# Editing a nanobody against the phosphocarrier protein HPr

The surface that the nanobody covered on HPr, a phosphocarrier protein from Chlamydiales, comprised a largely hydrophobic helical patch and the more polar strand beside it. All structures and binding outcomes described here were predictions, with no affinity measurements behind them.

Target sequence: MKKFSFAVTVTSPQGLHTRPATFIVKLLKGFSSTVTFTFNGETVNAKSVMNILLLAADQNSKIEVTVEGSDADLLKESLIKVFEQGFMERCNGG

Starting nanobody: QVQLVESGGGLVQAGGSLRLSCAVSGRTSSVKLAGWFRQAPGKEREFVATIPWRVDYALYADSVKGRFTISRDTAKNMVFLQMNSLKIEDTALYYCAVATRARNGDPTSEDYYDYWGQGTQVTVSS

The two are predicted to dock like this:
């Protein structure tokens, strides 16, 4: 089982608010790996909308992502792509 | 340090409504999450509702969904629980609680919360 960490940056002007948090959780629940977000010394379960919201990560926040599991590489690839593309702004269809 | 004082409990008939309030004082800038729990006689304290201090995203126990609404007024440092369509089984001592940090845990578990009020009694009669 692989375990590693990488960083992502919040580009959404409103930060990790409810819409991007919901999208992230939906994406991550498709993977078997465990995944946490760490910001300002606080670590939360990234498969929980409430946990992500409690980080209060604003625009330009750098989040350390730790993944562990058999699909961790695929999870990392998917998550980085979504953060780089500013997926939070494409959640407006909800 | 954060202090919590609940109020608004009382005796109410089944089908009635009641609004609980929780005054939050002390280092209120550290509050991240506010919640309500309840404990009926002879039972474990159970989760009722929770809401982040900065975001309108509430979670509810299944037993109260559609009947109870949690809210807060961050300018006045108040937390509220509006309880409608009350049932006899809602009879309990209701506790306000807050968490001052995010962590890898379950926000519906009482272990997530750092500070607790003394409780306010709600009694629902037939």
């Amino acid at each position: 089982m692989k375990k590693f960490s990488f960083a992502v940056t919040v580009t959404s002007p409103q930060g990790l608010h409810t819409r991007p948090a919901t999208f992230i959780v939906k994406l991550l629940k498709g993977f078997s790996s465990t995944v946490t977000f760490t910001f300002n010394g606080e670590t939360v379960n990234a498969k929980s909308v409430m946990n992500i919201l409690l980080l209060a990560a604003d625009q330009n926040s750098k989040i350390e992502v730790t993944v562990e599991g058999s699909d961790a590489d695929l999870l990392k690839e998917s998550l980085i792509k979504v953060f780089e593309q500013g997926f939070m702004e494409r959640c407006n269809g909800g | 340090q954060v202090q919590l004082v609940e109020s608004g409990g009382g005796l109410v008939q089944a089908g009635g409504s009641l609004r609980l309030s929780c005054a939050v004082s002390g280092r209120t800038s550290s509050v991240k999450l506010a919640g309500w729990f309840r404990q009926a006689p002879g039972k474990e304290r159970e989760f009722v509702a929770t809401i982040p201090w900065r975001v309108d995203y509430a979670l509810y126990a299944d037993s109260v969904k559609g009947r109870f609404t949690i809210s807060r007024d961050t300018a006045k440092n108040m937390v509220f629980l509006q309880m409608n369509s009350l049932k006899i089984e809602d009879t309990a001592l209701y506790y306000c609680a807050v968490a001052t940090r995010a962590r890898n845990g379950d926000p519906t578990s009482e272990d997530y919360y750092d500070y607790w009020g003394q409780g306010t009694q709600v009694t629902v009669s037939s």

Residues were numbered sequentially along each chain, rather than by an antibody scheme. Every edit was made in the binder, and each mutant was compared with the reference, the best design up to that point. Edits were carried forward only when a mutant became the new reference.

## 1. Y57G

Binder Y57, in CDR2, lay against target T18, V49, M50 and L53. With Y57G, predicted target binding was greatly diminished. Glycine only grazed T18, M50 and L53. Binder D56 gained a backbone hydrogen bond to target T18, while binder N104 lost its hydrogen bond to the target N45 backbone. Removing the ring probably left much of the hydrophobic patch uncovered.

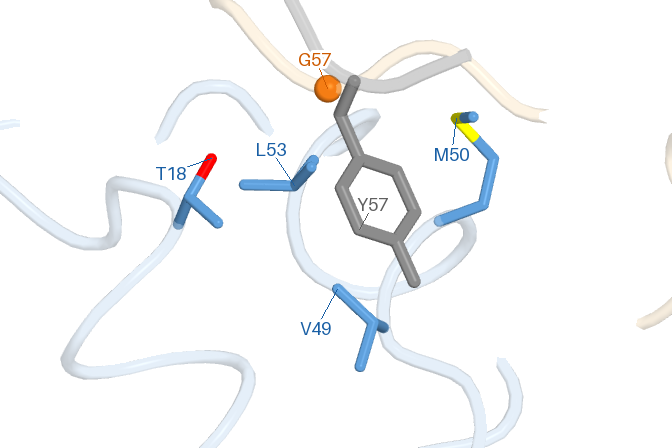
Y57G beside target T18, V49, M50 and L53, with the old side chain in gray, the new one in orange and target residues in blue. In every panel, a dashed line is a polar contact in that particular model; the description keeps to bonds found in a majority of the models.

## 2. K32F

Binder K32, in CDR1, formed a salt bridge with target E42. Our calculations indicated that K32F strongly disfavored complex formation. The mutant could not be placed reliably on HPr, plausibly because phenylalanine offered the carboxylate no positive partner.

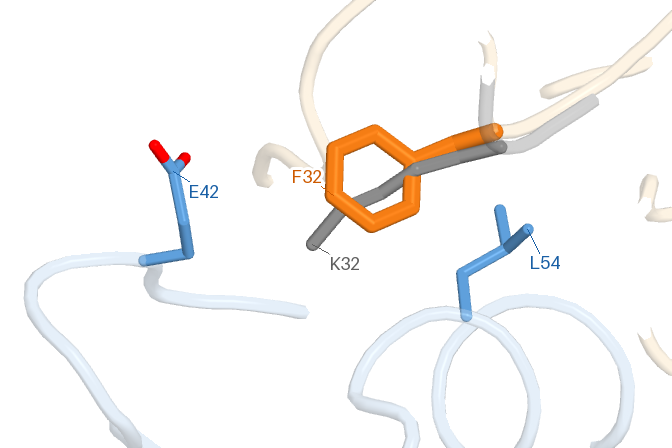
K32F with target E42 and L54.

## 3. K32L and R101S

K32L replaced the lysine paired with target E42, and R101S replaced a CDR3 arginine that brushed the same glutamate. Modelled binding dropped sharply. Leucine only skimmed target L54, and serine made no stable contact. Binder A102 also lost its backbone hydrogen bond to E42, and binder N104 no longer rested on target V44. Removing positive charge near E42 may have loosened CDR3, although the edits' effects could not be separated.

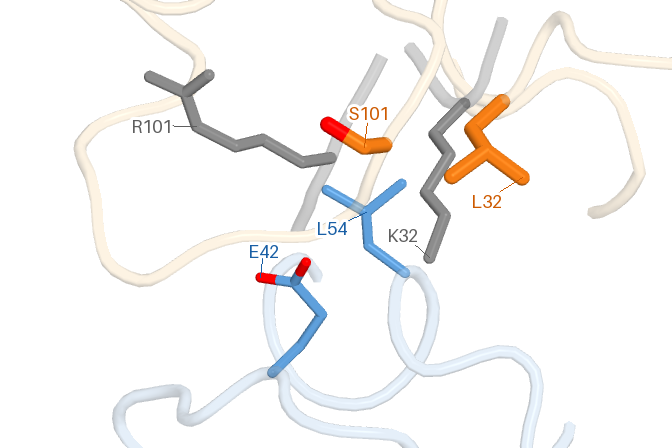
K32L and R101S with target E42 and L54.

## 4. A102Y and G105S

Both edits fell in CDR3. Binder A102 touched target E42 and L54 and hydrogen-bonded to E42 through its backbone, while the binder G105 backbone bonded to target N51. With A102Y and G105S, predicted binding was greatly diminished. No dependable pose emerged. Either larger side chain could have crowded a loop whose backbone lay close to HPr.

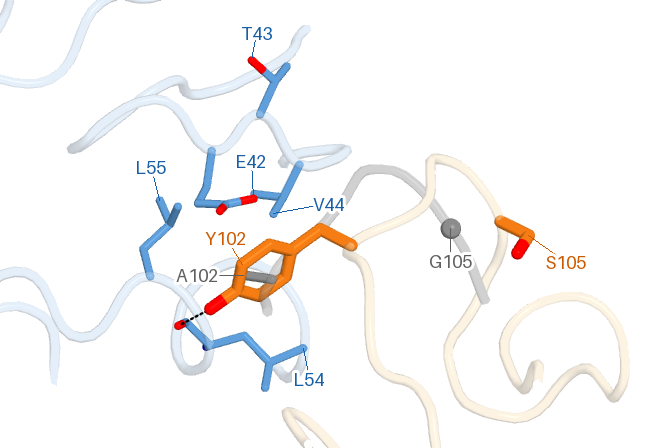
A102Y and G105S with target E42, T43, V44, L54 and L55.

## 5. L59W

Binder L59, in CDR2, rested on target M50. Our calculations indicated that L59W was roughly neutral toward complex formation, and the reference stood. Tryptophan still covered M50. Binder R54 gained packing and a hydrogen bond at target A56, but binder L33 left M50 and the hydrogen bond from binder N104 to target N45 disappeared. The position seemed to have room for bulk without benefiting from it.

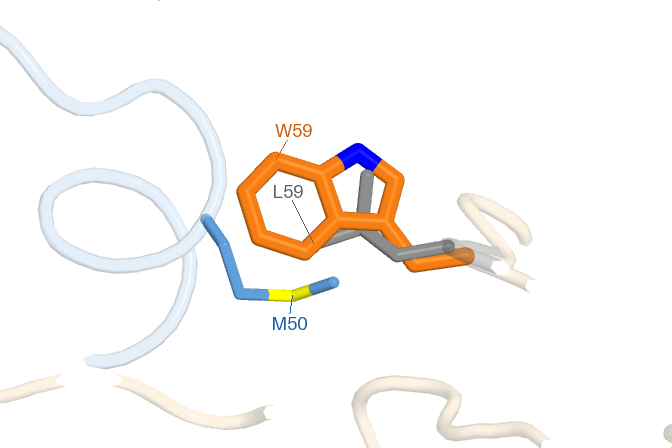
L59W with target M50.

## 6. T50M

Binder T50, in CDR2, made only glancing contact with target M50. With T50M, modelled binding dropped. The new methionine packed against target M50, but binder L33 ceased to do so, and binder N104 lost its hydrogen bond to target N45. Crowding was possible, but the same losses had accompanied the neutral L59W, so they did not fully explain the result.

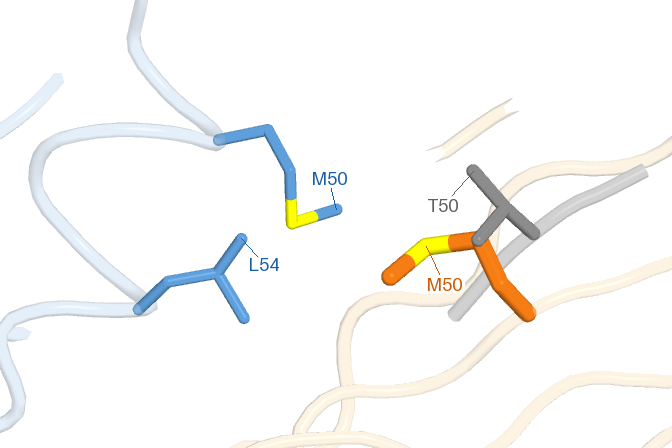
Binder edit T50M with target M50 and L54.

## 7. G105P

The backbone of binder G105 hydrogen-bonded to target N51. In the G105P mutant, predicted binding was diminished. Proline held no lasting contact with HPr, and binder N104 stopped packing against target N45. Proline lacks an amide hydrogen and restricts backbone angles, either of which could have disturbed this part of CDR3.

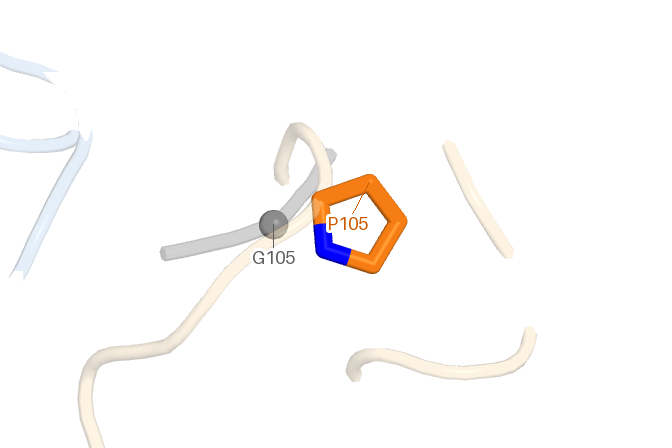
G105P, with no target residue near enough to be drawn.

## 8. R103N

Binder R103, in CDR3, lightly touched target T43, V44 and N51. Our calculations indicated that R103N favored complex formation, and this mutant became the reference. Asparagine kept the same light contacts, and binder N104 lost its hydrogen bond to the target N45 backbone, which thus appeared dispensable. The contacts did not account for the gain, though a shorter, neutral side chain may have suited the loop better.

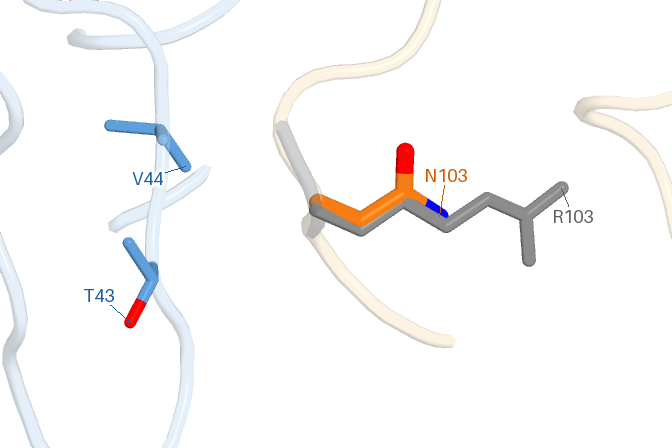
R103N with target T43 and V44.

## 9. Y57I and A102R

Y57I replaced the ring covering target T18, V49, M50 and L53, while A102R replaced the alanine adjoining target E42 and L54. Modelled binding fell steeply. The position of the nanobody became uncertain. Isoleucine may have covered too little of the patch, or arginine may have been too large, and the mutant did not distinguish these possibilities.

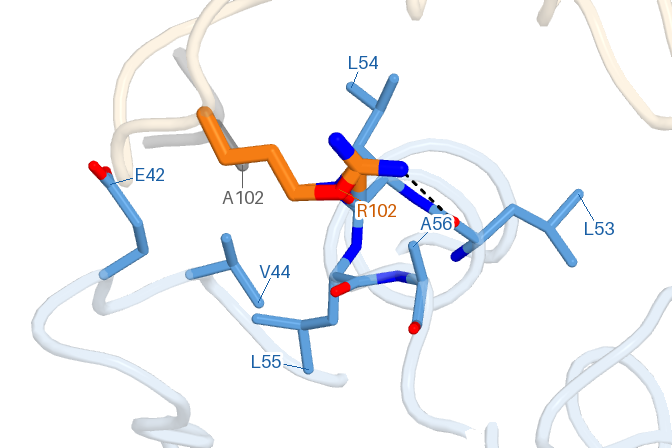
A102R with target E42, V44, L53, L54, L55 and A56.

## 10. N103Q and Y112T

In CDR3, binder N103 grazed target T43, V44 and N51, and binder Y112 leaned on target L54. With N103Q and Y112T, predicted binding was greatly diminished. No reliable complex was obtained. Losing the aromatic cover on L54 was a plausible cause, but the longer amide at binder position 103 could also have contributed.

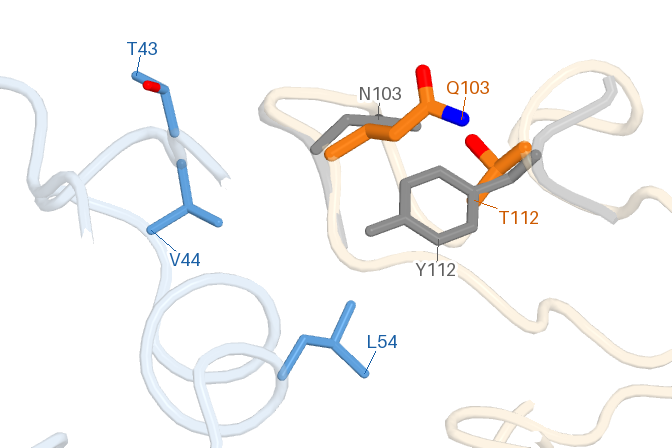
N103Q and Y112T with target T43, V44 and L54.

## 11. Y57R

Binder Y57 spanned target T18, V49, M50 and L53. Our calculations indicated that Y57R strongly disfavored complex formation. The mutant had no well-defined pose. Together with the glycine result, this suggested that the patch needed a broad, largely nonpolar face, which a flexible, charged side chain could not supply.

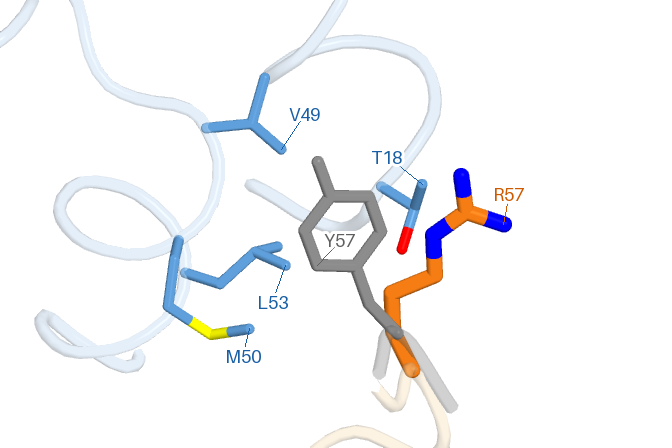
Y57R with target T18, V49, M50 and L53.

## 12. K32Y

Binder K32 paired its charge with target E42. With K32Y, modelled binding dropped sharply. The nanobody again lacked a trustworthy placement. Tyrosine can donate a hydrogen bond, but like phenylalanine and leucine it is uncharged, so the missing salt bridge was the simplest shared explanation.

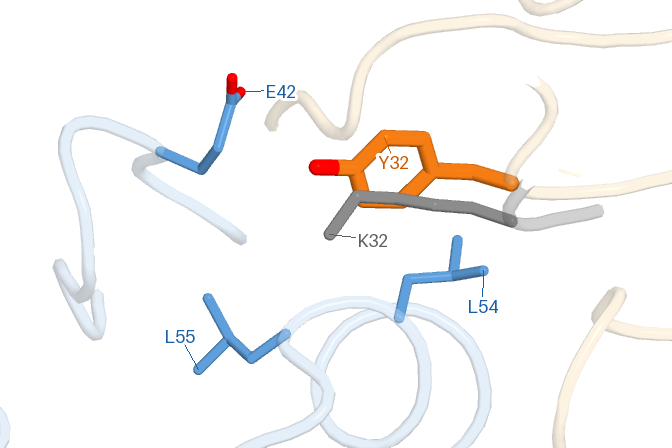
K32Y with target E42, L54 and L55.

## 13. V55I

Binder V55, in CDR2, sat against target L53. In the V55I mutant, predicted binding was essentially preserved, and the reference was kept. Isoleucine made the same contact, its extra carbon apparently finding little more to bury.

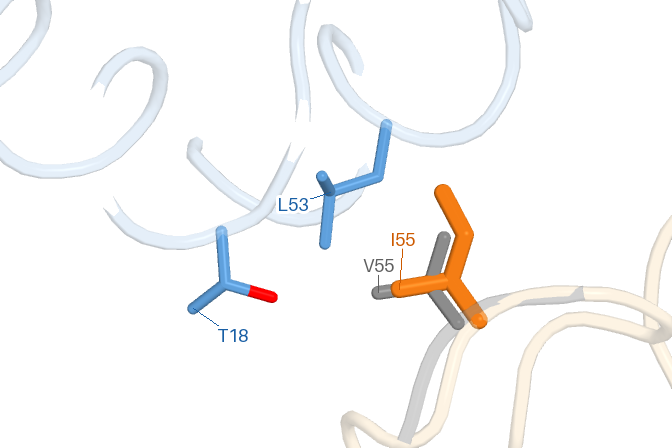
V55I with target T18 and L53.

## 14. V55E

V55E replaced the same binder valine, which packed against target L53. Our calculations indicated that the edit favored complex formation, and the mutant became the reference. Glutamate retained L53, reached target H17 and hydrogen-bonded to both the backbone and side chain of target T18, although binder P52 lost contact with target L54. The carboxylate probably satisfied polar groups at the rim of the patch, which neither valine nor isoleucine could do.

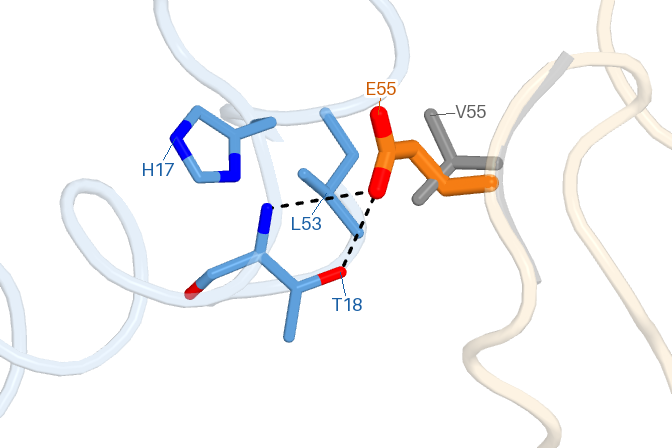
V55E with target H17, T18 and L53.

## 15. P52A and N104D

Binder P52, in CDR2, touched target M50. Binder N104, in CDR3, shared a backbone-to-backbone hydrogen bond with target T43 and lay against target V44 and N45. With P52A and N104D, modelled binding rose, and both edits entered the reference. The new residues kept those contacts, leaving the gain unexplained. Greater freedom in CDR2 or the added negative charge might have helped, but neither edit was tested alone.

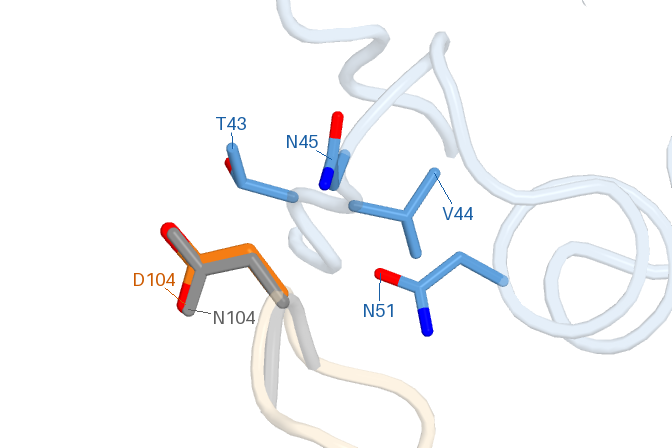
N104D with target T43, V44, N45 and N51.

## 16. Y112D

Binder Y112 packed against target L54. In the Y112D mutant, predicted binding was greatly diminished. Aspartate formed no persistent contact with HPr. Like the earlier threonine, it was probably too short and polar to shield the leucine, and here no second edit complicated the comparison.

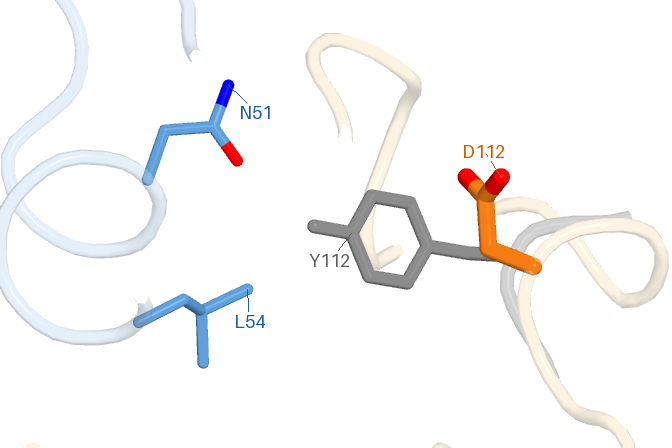
Y112D with target N51 and L54.

## 17. L33F

Binder L33, in CDR1, contacted target M50 and L54. Our calculations indicated that L33F strongly disfavored complex formation. No convincing pose was found. Since phenylalanine is also hydrophobic, the likely difficulty was fitting a rigid ring into the space leucine had occupied.

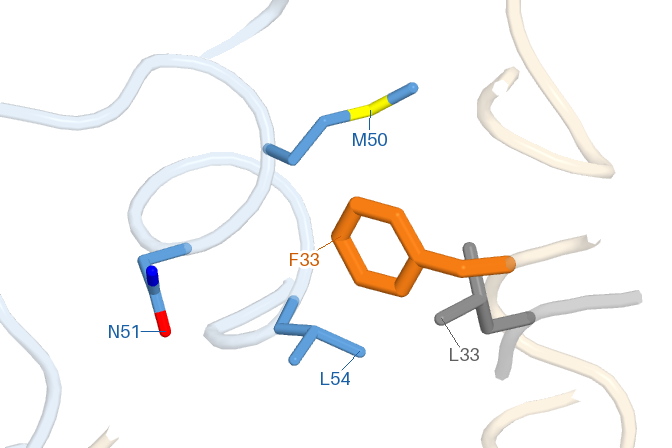
L33F with target M50, N51 and L54.

## 18. I51F

Binder I51, in CDR2, was only marginally in contact with target M50. With I51F, modelled binding dropped. Phenylalanine remained just as peripheral. Binder A52 gained contact with target L53, but binder E55 lost its hydrogen bond to the target T18 backbone, suggesting that the added bulk had shifted CDR2.

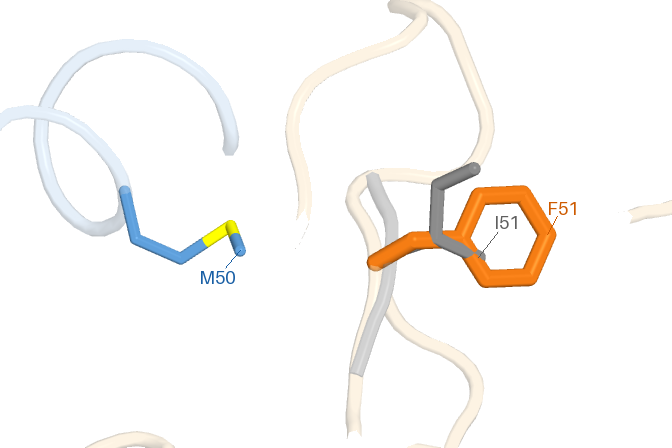
I51F with target M50.

## The best design and what HPr favored

The best design was mutant 15, which carried P52A, V55E, R103N and N104D and was predicted to bind far better than the starting nanobody.

Final sequence: QVQLVESGGGLVQAGGSLRLSCAVSGRTSSVKLAGWFRQAPGKEREFVATIAWREDYALYADSVKGRFTISRDTAKNMVFLQMNSLKIEDTALYYCAVATRANDGDPTSEDYYDYWGQGTQVTVSS

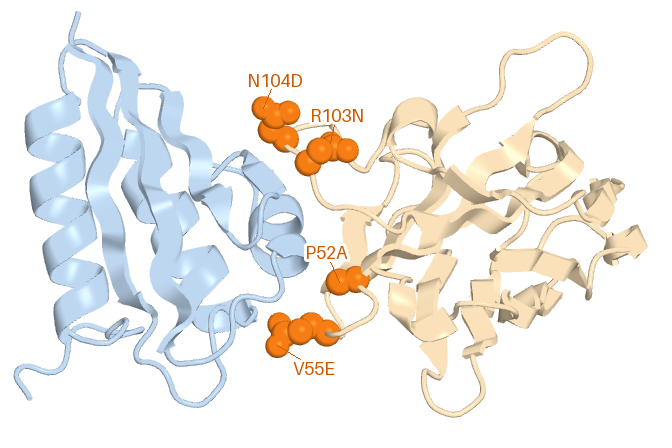
The final complex, with the target in pale blue, the binder in pale orange and side chains that differ from the start as orange spheres.

Its interface was modelled with confidence. Binder R54, though never edited, now contacted target A56 and formed a salt bridge with target D58, and binder K32 also hydrogen-bonded to the target L54 backbone.

The predictions favored close-fitting hydrophobic cover over target V49, M50, L53 and L54, supplied chiefly by tyrosines at binder positions 57 and 112 and leucine at 33. Binder position 59 accepted leucine or tryptophan. At the polar edges, they favored lysine at binder position 32, opposite target E42, and glutamate at 55, beside target H17 and T18. In CDR3, the preferred design kept small residues at 102 and 105 and asparagine at 103, with its backbone hydrogen-bonded to target E42, T43 and N51. Alanine at binder position 52 and aspartate at 104 were supported only as a pair.

The predictions argued against removing the charge at binder position 32, exchanging either of those tyrosines for a small or charged residue, placing proline at 105, or adding bulk at 33, 50 or 51. Large side chains at 102 were also suspect, although they were tested only alongside other edits.